Q: A lone tryptophan sits among the aromatic and acidic side chains of a helical site on the target, an RNA polymerase sigma-70 factor from Prevotellaceae.

The target sequence is: MDETLIRRIKQGDEKAFDAVYREYYPLLCRFALQLLRSPELAEEVVDDVFFALWNQRSEIDIRSLKAYLLKAVRNKSLNEMNSLAHRRRQMTGRIDTHDRLDFLSSLFDDEHPLEQLLCKETEAQFRRIVDSLPEESRRVFMMQRMEGKKYAEIAMELGISVNTVKYHMKKTIRLLSEMLGKYLLLLLLLR

The starting minibinder is: MRKVTNKEFRQLLRRVYREAKARGLTPEEGTRLFLEEFRKEFGRAPENPAFPEFARRFMRHHL

Predicted complex (target, then binder):
């Protein structure tokens, strides 16, 4: 129960804070890593978020701990990405960073509140759609999402080209966007 | 005289953690090392109680 954990953290309950830290740390790091592409930066961002939660615990007014933590990590990660993009523009590089910023901004605008994206009904719909994917597409998706394998590793294990792996991922993300909307890509990144 | 910033705290904590991990320290030993290094670097104990409280949690989580 989030409300009980939030209240205990606000009262300075270190055991409640430890439980939240342990439970959410891996998920938040995976989310930050997809945004920042650096494990070191991802861990730094996540630890900064947990420090801020603890340091400011008496002043928080939140209904969902998961949504609060995800929003905080998103905001710090986007700020870090903006600093990197600014630095890279001065170097005149072509820009994967800009594409990621544009995508993430569309997911986190005011039209799609993070709390709504994390509701149980949305998670159930996501699971049903994933379970209905064509077998090879579902396998590629699960290997990338659940096992954390790179496209090259997936290609090697399945005996297909890296381009075929990319095709399956793009098709799956497009299908998810069409059936459930862009906000389900956030759920995809969180898992 | 000046306050130790949250950024200075986190940078020291990460530096101490890397040393503690390399030495195979326990979370309790790592926390003590952090407090020792904090006093050495800043000349006093942490004024913000969240610093030692979080440092202990951090060491227990990562060590």
């Amino acid at each position: 129960m989030d409300e009980t954990l939030i209240r205990r953290i606000k009262q300075g309950d270190e055991k409640a804070f430890d439980a939240v830290y342990r439970e959410y740390y891996p998920l938040l790091c995976r989310f930050a890593l997809q945004l920042l592409r650096s494990p070191e930066l991802a861990e730094e961002v996540v630890d900064d978020v947990f420090f801020a939660l603890w340091n400011q615990r008496s002043e928080i007014d939140i209904r969902s701990l998961k949504a609060y933590l995800l929003k905080a990590v998103r905001n710090k990660s986007l700020n870090e990405m903006n600093s990197l993009a600014h630095r890279r523009r001065q170097m005149t590089g072509r820009i994967d960073t800009h594409d990621r910023l544009d995508f993430l901004s569309s997911l986190f605008d005011d039209e799609h509140p993070l709390e709504q994206l994390l509701c149980k009904e949305t998670e159930a719909q996501f699971r049903r759609i994933v379970d209905s994917l064509p077998e090879e597409s579902r396998r590629v998706f699960m290997m990338q999402r659940m096992e954390g394998k790179k496209y090259a590793e997936i290609a090697m294990e399945l005996g297909i080209s890296v381009n075929t792996v990319k095709y399956h991922m793009k098709k799956t993300i497009r299908l998810l966007s069409e059936m459930l909307g862009k906000y389900l890509l956030l759920l995809l990144l969180l898992r | 005289m000046r306050k130790v910033t949250n950024k200075e705290f986190r940078q020291l904590l990460r530096r101490v953690y890397r040393e503690a991990k390399a030495r195979g320290l326990t979370p309790e030993e790592g926390t003590r090392l952090f407090l020792e290094e904090f006093r050495k670097e800043f000349g006093r104990a942490p004024e913000n109680p969240a610093f030692p409280e979080f440092a202990r949690r951090f060491m227990r989580h990562h060590l």

How do the two meet?

A: All structures and binding changes here are computed predictions, not laboratory measurements. The tryptophan is the target's Trp54, and the binder's third helix lies against it and the nearby target rings of Phe17, Tyr21, Phe50 and Phe51. The binder's first helix reaches target Glu44, Asp48 and Phe51. Each step mutates the binder and is compared with the parent sequence, the best design so far.

Q: What comes of A50W with F58P, both in the third helix?

A: The pair is predicted to weaken binding greatly. In the parent sequence, Ala50 rests on target Asn55 and Phe58 on target Asp47, but the variant has no reliable placement. Proline may disrupt the helix and tryptophan may crowd the interface, though their effects cannot be separated.

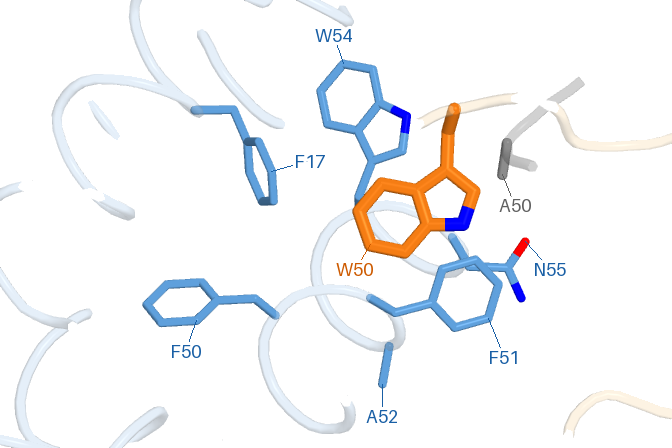
A50W overlaid on the parent pose near target Phe51, Trp54 and Asn55, with the old side chain gray, the new one orange and target residues blue. Throughout, dashed lines are the polar contacts of just the one model drawn; the text counts only contacts that most of the models share.

Q: And F54V, in the same helix?

A: This mutation is computed to be strongly unfavorable. Binder Phe54 nestles among target Phe17, Tyr21, Phe50 and Phe51. Valine loses Phe17 and Phe50 and picks up target Asp47, while the binder shifts and its Glu53 gives up a hydrogen bond to target Trp54. A small, branched side chain probably cannot fill this aromatic hollow.

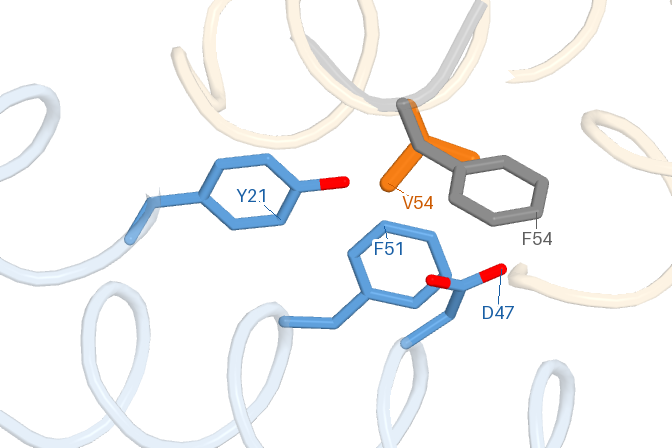
F54V beside target Tyr21, Asp47 and Phe51, with the old binder overlaid on the new pose.

Q: What about F9T and R14Y in the first helix?

A: Together they are predicted to weaken binding sharply. Binder Phe9 ordinarily touches target Phe51, while binder Arg14 hydrogen-bonds to the backbone of target Glu44 and forms a salt bridge with target Asp48. The variant's pose is uncertain, and losing either the ring or the charge could be responsible.

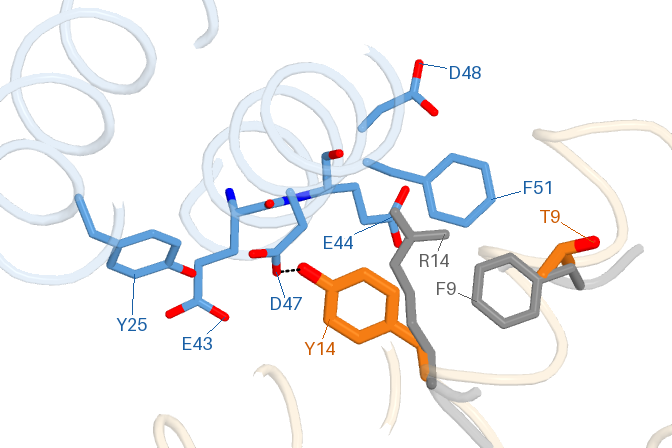
R14Y and F9T with target Glu44, Asp48 and Phe51.

Q: How does R10A, also in the first helix, fare?

A: It is computed to be highly unfavorable. Binder Arg10 lies against target Asp48 in a salt bridge, whereas alanine only grazes that residue. Some contacts appear elsewhere, but binder His61 leaves target Tyr25 and binder His62 loses its hydrogen bond to target Asp47. Alanine seems too short to support this part of the interface.

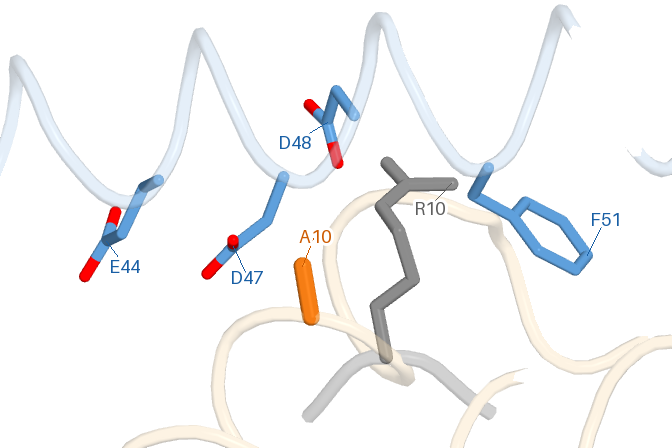
R10A facing target Glu44, Asp47, Asp48 and Phe51.

Q: What does F54E do?

A: It is predicted to weaken binding severely, and no dependable pose emerges. The mutation swaps the binder ring lodged among the target's aromatics for a carboxylate, which is probably costly to bury, especially on an already acidic surface.

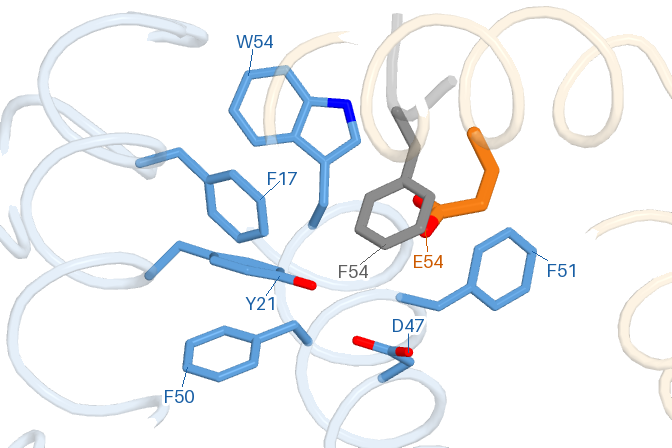
F54E among target Phe17, Tyr21, Phe50 and Phe51.

Q: And R10H?

A: This step is computed to be unfavorable. Histidine touches target Asp47, Asp48 and Phe51, with a hydrogen bond to Asp48 replacing arginine's salt bridge. Binder Lys7 gains salt bridges to target Glu44 and Glu80, but binder Asn48 and Ala50 both let go of target Asn55. Histidine fills more space than alanine, which may explain its smaller penalty.

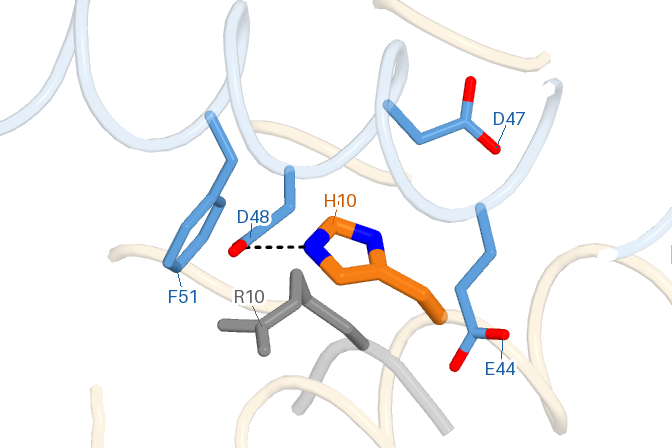
R10H next to target Asp47, Asp48 and Phe51.

Q: What happens when F54D is paired with R57N?

A: Binding is predicted to weaken by a wide margin, with no trustworthy placement. Besides losing Phe54, the binder loses third-helix Arg57, which lies on target Phe17 and forms salt bridges with target Glu14 and Asp18. Aspartate likely suits the hollow as poorly as glutamate, though this step isolates neither mutation.

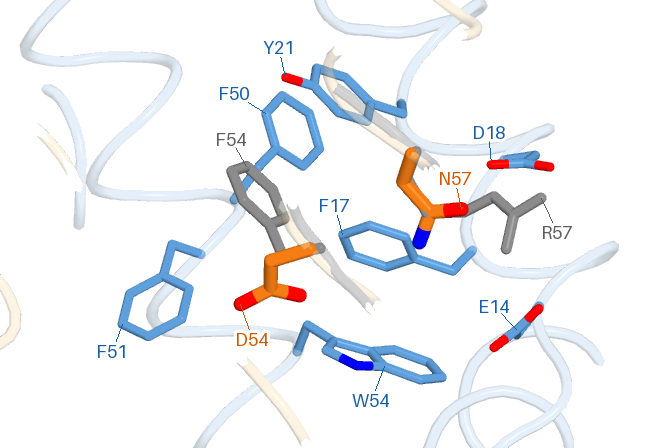
F54D and R57N overlaid on the parent pose near target Glu14, Phe17, Asp18 and Phe50.

Q: How about F54I with H61F?

A: The combination is computed to be very unfavorable. In the parent sequence, Phe54 occupies the hollow and His61, near the end of the third helix, meets target Tyr21, Arg22 and Tyr25. The new contacts cannot be assigned reliably. Isoleucine is hydrophobic, but may be a poor substitute for a flat ring.

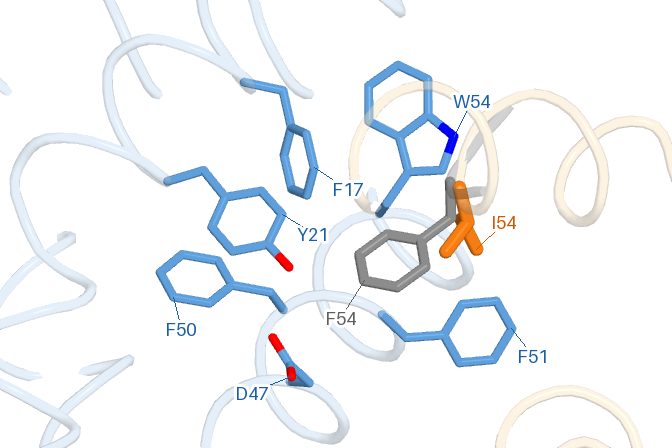
F54I overlaid on the parent pose among target Phe17, Tyr21, Phe50 and Phe51.

Q: And H61F alone?

A: That mutation is predicted to strengthen binding, and it enters the parent sequence. Phenylalanine keeps histidine's target partners, Tyr21, Arg22 and Tyr25, so the gain may come from a less polar ring fitting the tyrosines better. This also points to F54I as the trouble in the previous step.

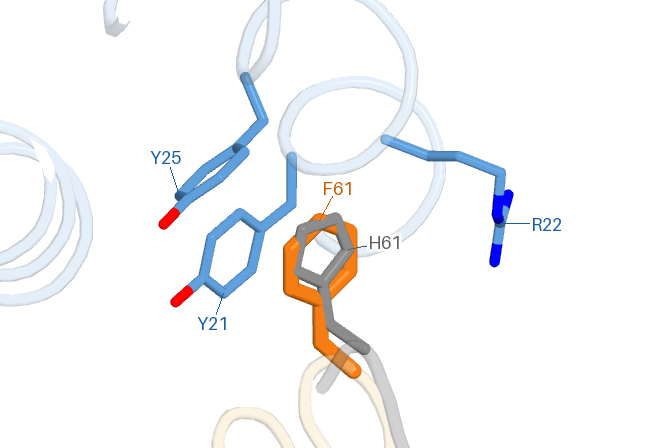
H61F against target Tyr21, Arg22 and Tyr25.

Q: What follows from F54N and F58W?

A: They are computed to be heavily unfavorable. In the updated parent sequence, Phe54 also reaches target Trp54, and Phe58 still rests on target Asp47. The variant finds no convincing pose. A polar amide in the hollow is a plausible cause, although the bulkier tryptophan could contribute.

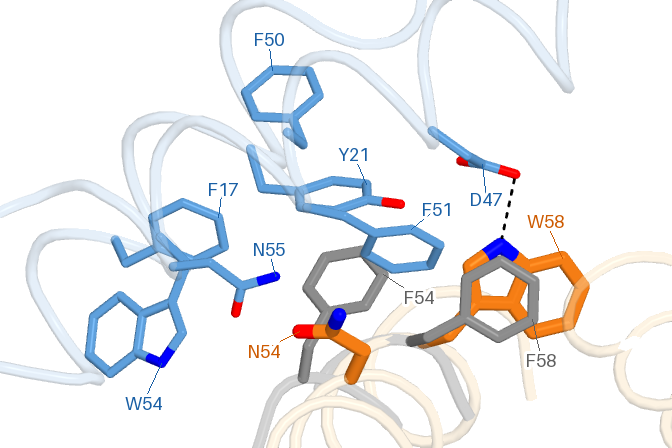
F54N and F58W with target Phe17, Tyr21, Asp47 and Trp54.

Q: What about F54I together with R57Y?

A: This pair is predicted to weaken binding greatly, leaving the binder's position unresolved. It removes both the Phe54 ring and the charge that binder Arg57 offers target Glu14 and Asp18. The earlier result with isoleucine makes it the likelier cause, but tyrosine's own effect is unknown.

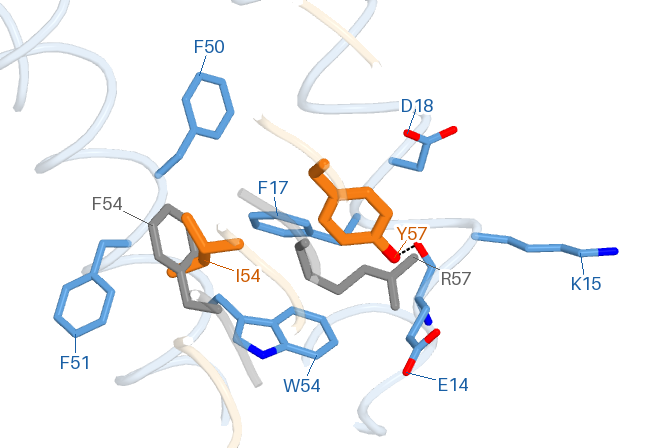
R57Y and F54I near target Glu14, Phe17, Asp18 and Trp54.

Q: How do R10M and Q11E turn out?

A: They are computed to be favorable, and both join H61F in the parent sequence. Methionine gives up arginine's salt bridge to target Asp48, keeps the contact that Arg10 has with target Phe51 in the H61F design, and adds target Asp47. Binder position 11 makes no lasting target contact as either residue. A long, nonpolar side chain may compensate for the lost charge through packing, but neither mutation can be credited alone.

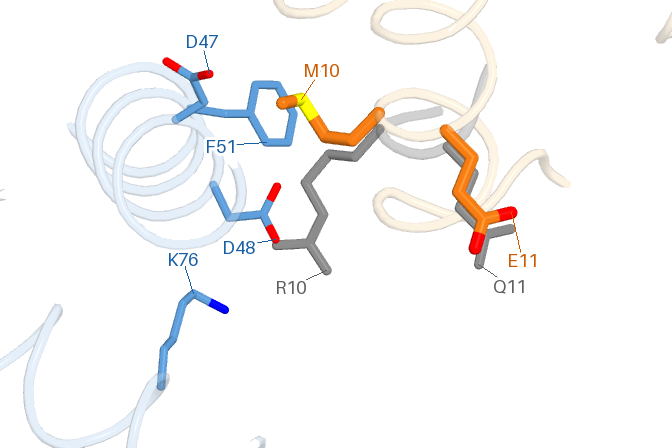
R10M and Q11E with target Asp47, Asp48 and Phe51.

Q: And F9Y with A50F?

A: Binding is predicted to weaken markedly. Binder Tyr9 touches target Phe51 just as phenylalanine does, and binder Phe50 keeps alanine's contact with target Asn55 while adding target Arg57. These contacts do not explain the loss.

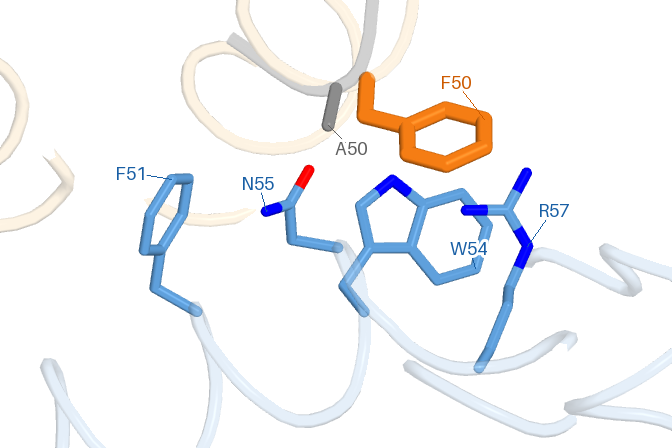
A50F beside target Phe51, Trp54, Asn55 and Arg57.

Q: What is the effect of R57H?

A: It is computed to be roughly neutral, so the parent sequence stays. There, binder Arg57 lies along target Glu14, Phe17 and Trp54, with a salt bridge to Glu14. Histidine loses that bridge and the Trp54 contact but hydrogen-bonds to target Asp18, possibly an even trade.

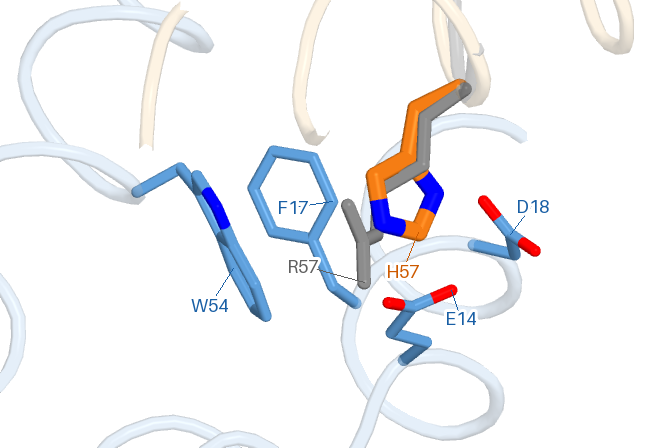
R57H with target Glu14, Phe17, Asp18 and Trp54.

Q: What do F9S and F54L do together?

A: They are predicted to weaken binding drastically, and no credible pose remains. Both remove binder rings that touch target Phe51. Serine is small and polar, and leucine lacks an aromatic face, so either could undermine the packing.

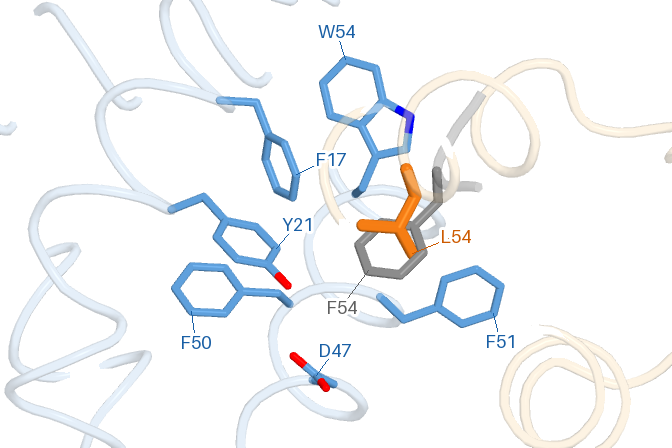
F54L among target Phe17, Tyr21, Phe50, Phe51 and Trp54.

Q: And R57L?

A: Predicted binding is essentially unchanged, and the mutation is not kept. Leucine covers target Glu14, Phe17 and Trp54 as arginine does, without the salt bridge, while binder Arg60 gains one to target Asp18. Packing may matter more than charge at this position.

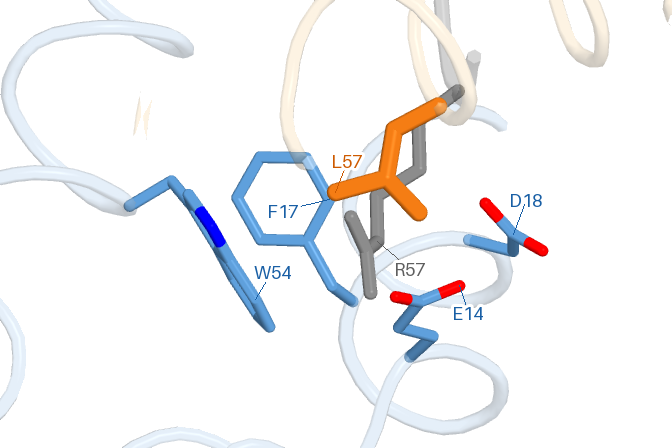
R57L alongside target Glu14, Phe17, Asp18 and Trp54.

Q: How does R57K compare?

A: It is computed to be about level with the parent sequence, which retains arginine. Lysine preserves the same packing and the salt bridge to target Glu14, as might be expected of another long, positive side chain.

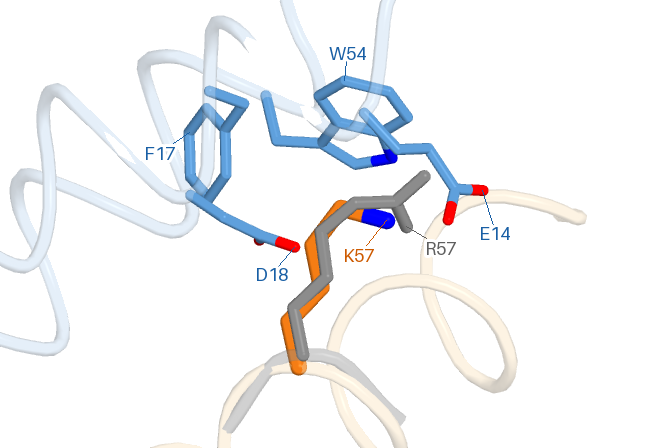
R57K near target Glu14, Phe17, Asp18 and Trp54.

Q: What about R57M with F61R?

A: The pair is predicted to leave binding much the same and is not carried forward. Methionine keeps arginine's neighbors and adds target Asp18, but loses the salt bridge to target Glu14. Binder Arg61 holds target Tyr21 and Tyr25 while losing target Arg22, and binder Arg60 pairs with target Asp18. The mutations may each be tolerated or may offset one another.

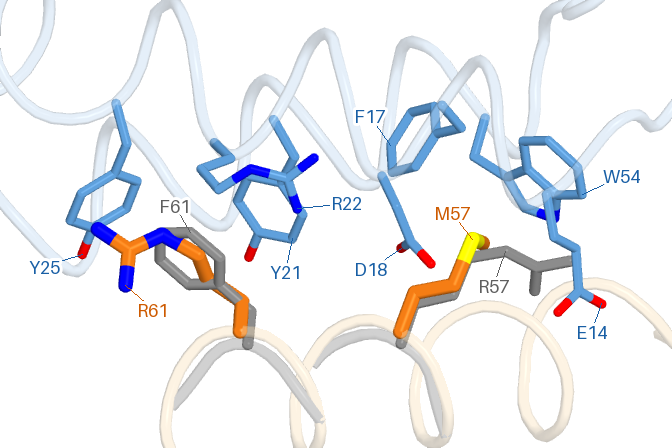
R57M and F61R with target Glu14, Phe17, Asp18, Tyr21 and Tyr25.

Q: Which design comes out best overall?

A: The one carrying R10M, Q11E and H61F, which together are predicted to strengthen binding greatly over the start.

Its sequence is: MRKVTNKEFMELLRRVYREAKARGLTPEEGTRLFLEEFRKEFGRAPENPAFPEFARRFMRFHL

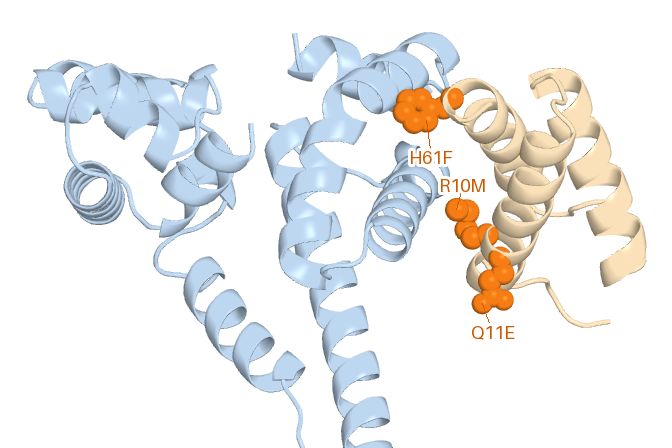
The whole final complex, with the target pale blue, the binder pale orange and the side chains changed by R10M, Q11E and H61F as orange spheres.

Q: So what does this target want from a binder?

A: The predictions favor phenylalanine at binder position 54, seated among target Phe17, Tyr21, Phe50, Phe51 and Trp54. They prefer phenylalanine to histidine at binder position 61, against the target's tyrosines. At binder position 10 they favor a long side chain, with methionine plus Glu11 ahead of arginine. Binder position 57 is permissive, accepting arginine, lysine, histidine or leucine, all of which cover target Glu14 and Phe17.

They also favor keeping the binder's Phe9, Phe58, small Ala50 and positive Arg14, which pairs with target Asp48, though that evidence comes only from double mutations. The changes to avoid are alanine or histidine at binder position 10, probably proline within the third helix, and above all aliphatic, polar or acidic replacements for binder Phe54.